The surface covered by this minibinder ran across a bacterial heme-binding protein, from an arginine-bearing loop and its neighbouring helix, over a stretch of nonpolar strand residues, to a helix near the C terminus. The 65-residue binder lay against it mainly through helix 3, with helix 1 alongside.

Target sequence: MRTCMLATMTVMFSIGTAQAQLFEKTALTLDGAKKIVAAAEAKAKAEGARVVIAVVDDGGSLLLLERLDEAQIASVNVGIDKARTAAIYRRPSKVFEEQVKNGRVSALALHGAVPLQGGVPILANGRVIGAIGVSGETPQQDEDIALAGAAAAATFTKP

Starting binder: SSAEDYKNFERMAKAFKKAMADNASDDEIDEIFDKLSDELGGSLTNKIYADYFKKFAKASKKAHQ

All structures and binding outcomes here were computed, and it would take experiments to confirm them. Each candidate was made from the incumbent, the best design so far, and compared with it. Mutations are always in the binder, and residues numbered above 65 belong to the target.

The first candidate carried F9W in helix 1, where phenylalanine rested against the target's R90, R91 and P92. It ranked about level with the start and was set aside. Tryptophan also reached P121 and V128 and hydrogen-bonded to the R90 backbone, but helix 3 lost some contacts, which may have cancelled the benefit.

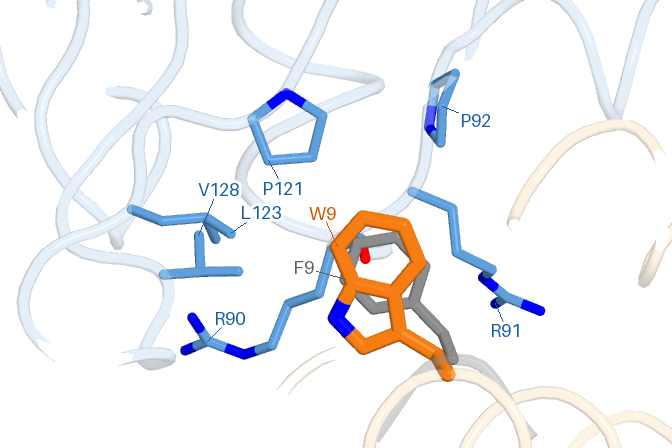
F9W, with the old side chain in gray, the new one in orange, and target residues including R90, P121 and V128 in blue. Throughout, dashed lines are the polar contacts of just the one model drawn; the discussion ignores those that don't recur across predictions.

F9R changed the same loop-facing residue and came with F53A, which removed a helix 3 ring from the target's L123. The pair ranked far lower. No reliable bound arrangement emerged, so there were no contacts to interpret. Repulsion from the target's arginines and lost nonpolar packing were both plausible causes.

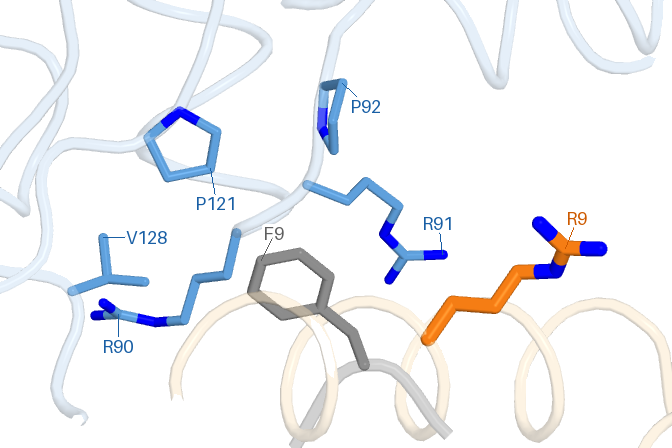
F9R laid onto the incumbent's pose, near target R90, R91 and P92.

Y49F took the hydroxyl off a helix 3 tyrosine that touched the target's R91, P92 and V95. This candidate ranked far higher and became the incumbent. Phenylalanine kept those neighbours, while R91 gained hydrogen bonds to binder S2 and a salt bridge to D5, although binder K55 lost its salt bridge to D144. Burying a hydroxyl without a good partner is costly, so the plain ring probably suited this spot better.

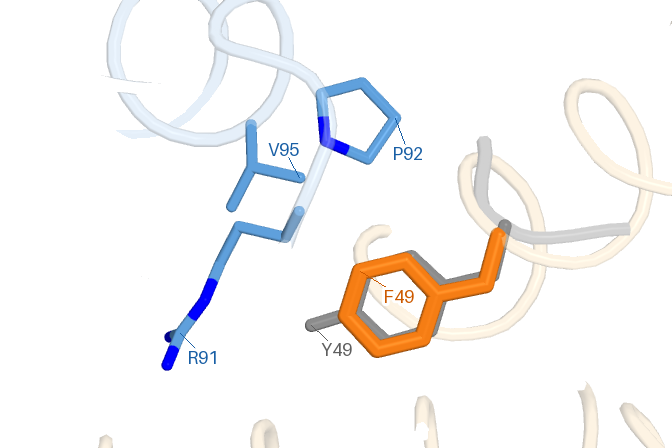
Y49F against target R91, P92 and V95.

Near the end of helix 3, H64L replaced a histidine lying on the target's A154 and T155. It ranked higher and was kept. Leucine met the same residues, and binder F9 and Y52 picked up contact with L123. The methyl groups of alanine and threonine likely made a better match for leucine than for a polar imidazole.

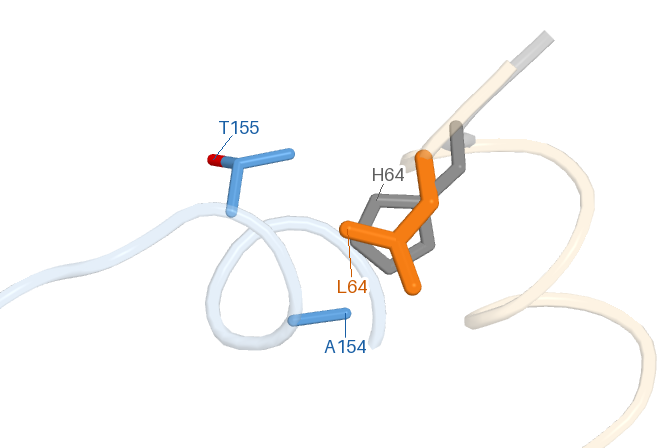
H64L beside target A154 and T155.

The next candidate combined F9Y with I48M. F9 by then spanned the target's R90 to P92, P121 and L123, while I48, in helix 3, sat on K94, V95 and E98. Together they ranked far lower. Methionine retained its neighbours, but Y9 and Y52 were both off L123, and the bridge from D5 to R91 disappeared. Either a buried hydroxyl or methionine's flexibility could have been responsible.

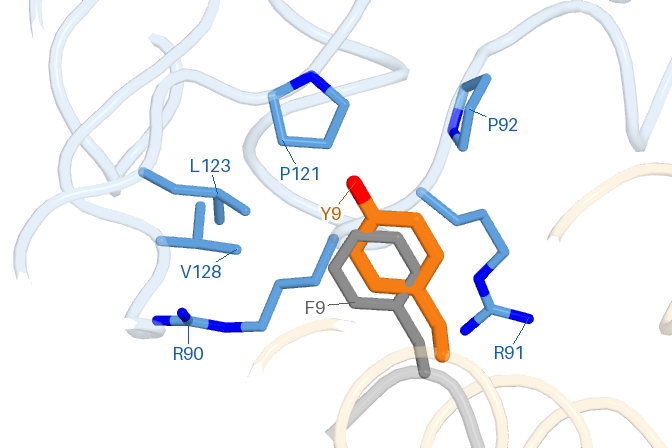
F9Y among target R90, R91, P92, P121 and L123.

I48T, on its own, altered the isoleucine facing the target's K94, V95 and E98. The result ranked lower. Threonine still touched K94 and V95 and added a hydrogen bond to E98, but that bond apparently did not repay the loss of nonpolar bulk.

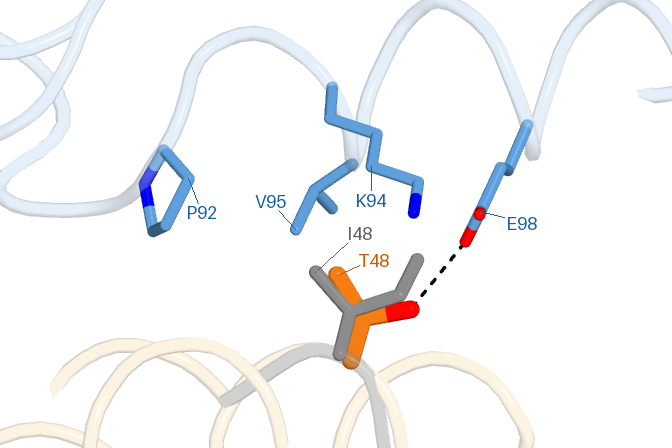
I48T with target P92, K94, V95 and E98.

F49W enlarged the ring nestled against the target's R91, P92 and V95, and it ranked far lower than the incumbent. Tryptophan lost V95, and R91 no longer met binder S2 or F9. Taken with the tyrosine result, this suggested a snug site with little tolerance for anything larger or more polar than phenylalanine.

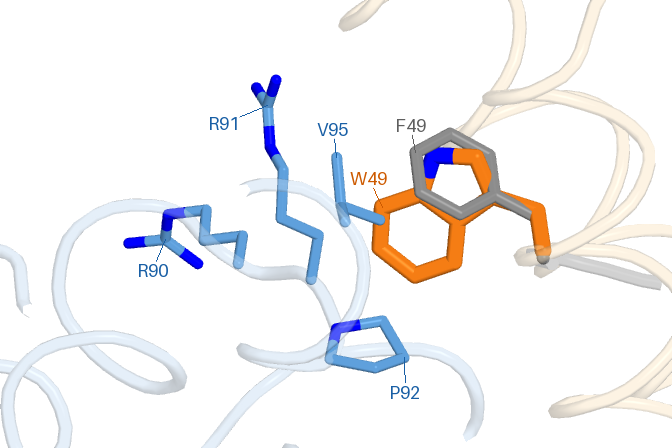
F49W near target R90, R91, P92 and V95.

S2L and Y52D were tried together. In helix 1, S2 hydrogen-bonded to the target's R91. In helix 3, Y52 lay across P92, V120, P121, L123 and L147 and hydrogen-bonded to the P121 backbone. This candidate ranked far lower. Leucine reached Y89 and L110 and kept a backbone hydrogen bond with R91, whereas aspartate retained only P92 and sat near the negative E143. Trading a well-embedded ring for a repelled charge seemed the likelier cause, though it was not tested alone.

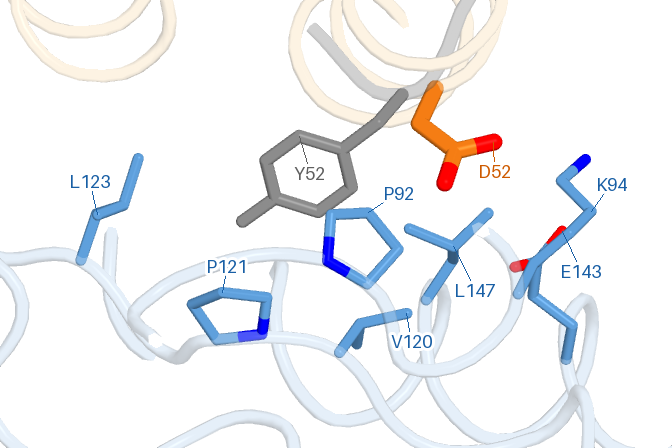
Y52D amid target P92, V120, P121, L123, E143 and L147.

Y6D replaced a helix 1 tyrosine leaning on the target's R90, while A59L enlarged a helix 3 alanine that only grazed A151. The combination ranked higher, and both mutations were carried forward. D6 formed a salt bridge with R91, which lost its hydrogen bonds to binder S2, and L59 reached L147. Charge pairing or added nonpolar contact could each have explained the gain.

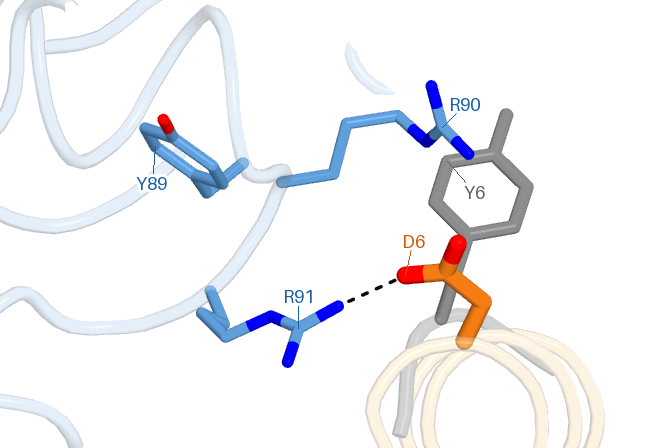
Y6D beside target Y89, R90 and R91.

L44E put an acid in place of the helix 3 leucine touching the target's E98. The ranking hardly moved, and leucine stayed. E44 ended up close to the like-charged E98, but perhaps this edge was open enough for water to soften the repulsion.

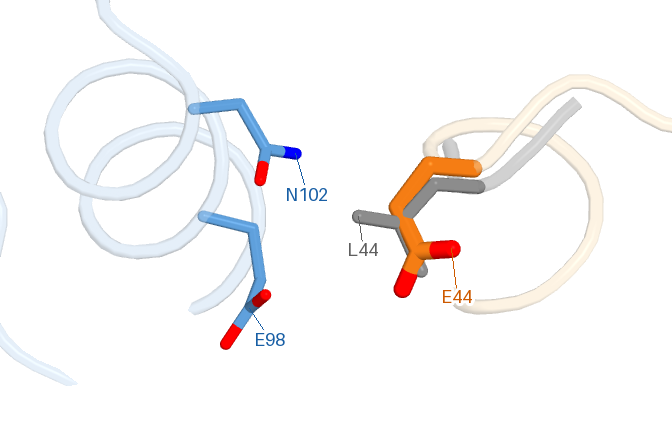
L44E near target E98 and N102.

In helix 1, K17E reversed the charge of a lysine resting on the target's loop residue N125. It ranked about even with the incumbent and was not adopted. Glutamate kept N125 and hydrogen-bonded to the G126 backbone, while binder F9 lost R91. A surface hydrogen bond competes with water, which may be why it brought no clear benefit.

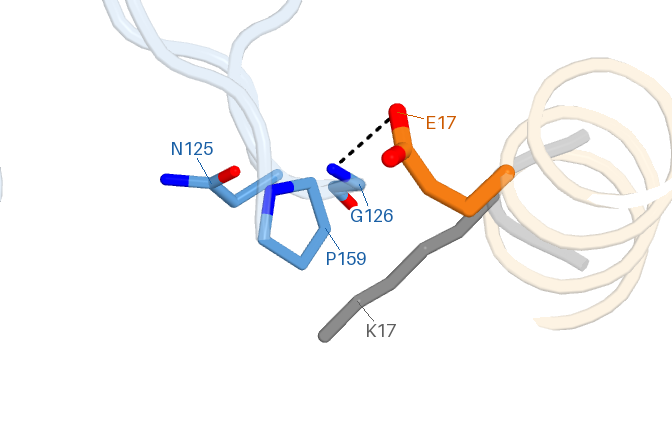
K17E with target N125, G126 and P159.

K17V changed that same neighbour of N125, this time alongside F56L, at a helix 3 ring covering the target's L123, A150 and A151. Ranking higher, the pair became the incumbent. Both new side chains kept their predecessors' partners, while binder A13 gained G126 and F9 lost R90 and R91. Smaller side chains may have let the helices settle differently, but the contacts did not show which mutation helped.

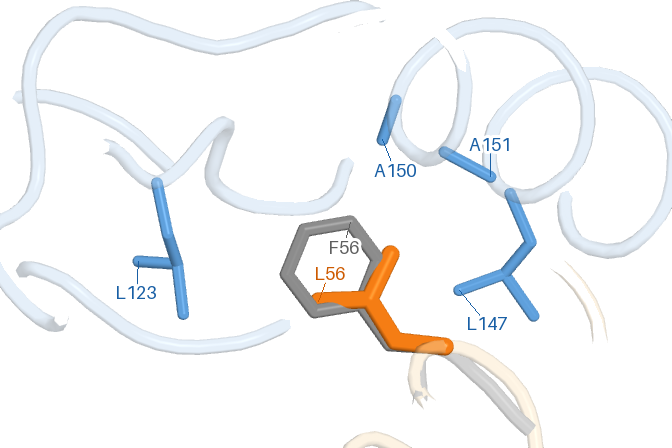
F56L against target L123, L147, A150 and A151.

Another candidate paired F9K, at a ring now touching only the target's P121, with I48N, at the isoleucine on P92, K94, V95 and E98. It ranked far lower, and its position on the target could not be modelled with confidence. A polar residue at 48 had already fared poorly, and lysine near the arginine loop may have added to the cost.

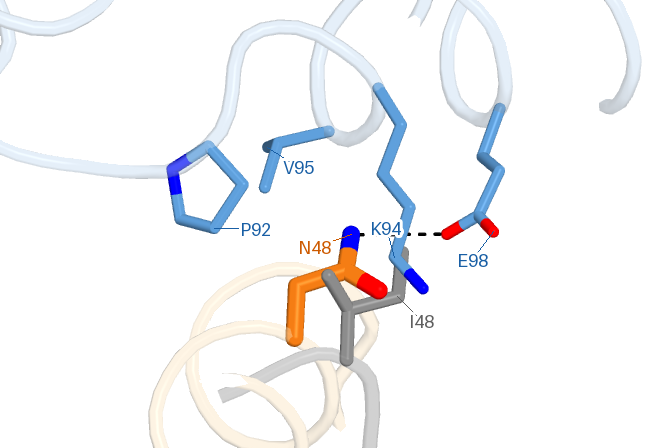
I48N with target P92, K94, V95 and E98.

S60A removed the hydroxyl from a helix 3 serine that skimmed the target's A154 and A151. The ranking was essentially unchanged, so serine remained. Alanine made equally faint contact, suggesting that neither side chain contributed much.

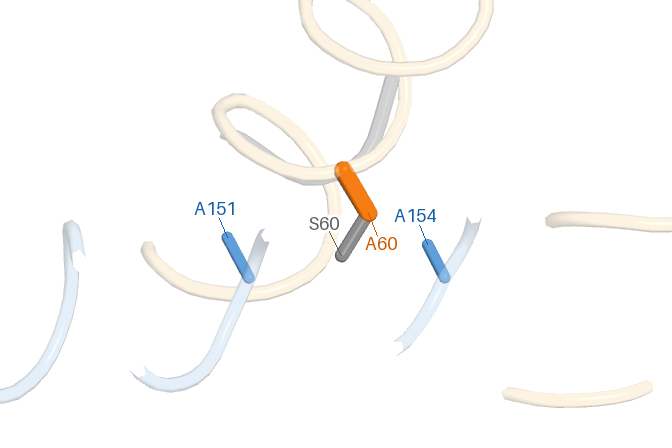
S60A near target A151 and A154.

L59A restored the original alanine where leucine had been touching the target's L147. The two designs ranked about the same, and the incumbent kept L59. Alanine gave up L147 and merely brushed A151. This pointed to Y6D as the main source of their earlier joint gain, although the binder had changed elsewhere since then.

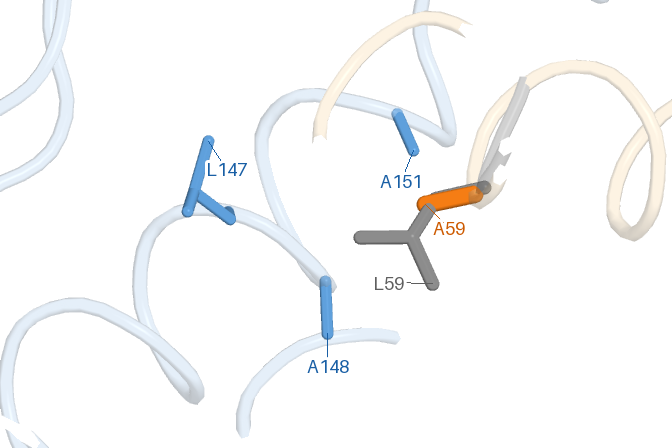
L59A beside target L147, A148 and A151.

K14A, at a helix 1 lysine with no consistent target contact, was combined with L44E, at the leucine on the target's E98. This candidate ranked on a par with the incumbent, and neither mutation was kept. A14 also lacked a steady partner, and E44 again sat near E98 without evident cost, so both positions appeared tolerant.

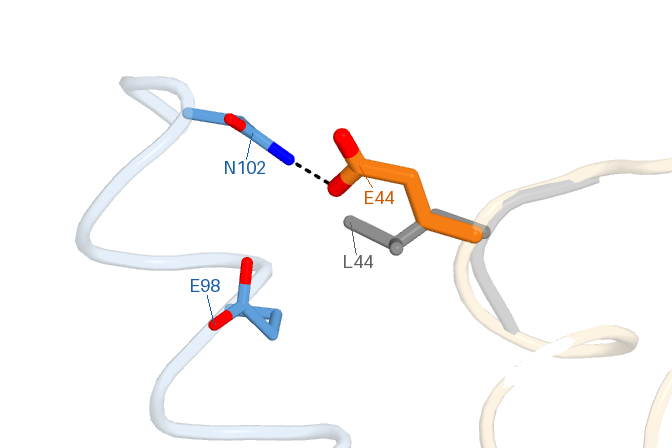
L44E shown with target E98 and N102.

The best design overall carried Y6D, K17V, Y49F, F56L, A59L and H64L. It ranked far higher than the start, and its interface was predicted with confidence.

Final binder: SSAEDDKNFERMAKAFVKAMADNASDDEIDEIFDKLSDELGGSLTNKIFADYFKKLAKLSKKALQ

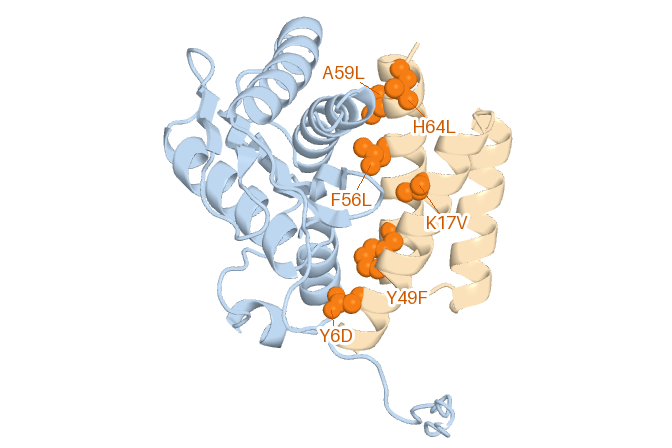
The whole final complex, with the target in pale blue, the binder in pale orange and side chains that differ from the start as orange spheres.

Against this target, the predictions favored a largely nonpolar face on helix 3. The clearest preferences were phenylalanine at 49 against the target's R91, P92 and V95, isoleucine at 48 beside it, and leucine at 64 on A154 and T155. The best design also covered the strand around P121 and L123 with binder F9, Y52, F53 and L56 and set V17 on N125, though the evidence for these came mostly from contacts and paired mutations. On helix 1, acidic side chains at 5 and 6 appeared to suit the target's R91.

The predictions disfavored tyrosine or tryptophan at 49 and a small polar residue at 48. Less certainly, they argued against a positive charge at 9 and against removing the rings at 52 or 53. Positions 14, 44, 59 and 60 tolerated the changes tried, and an added hydrogen bond at 9, 17 or 48 was not enough to improve predicted binding.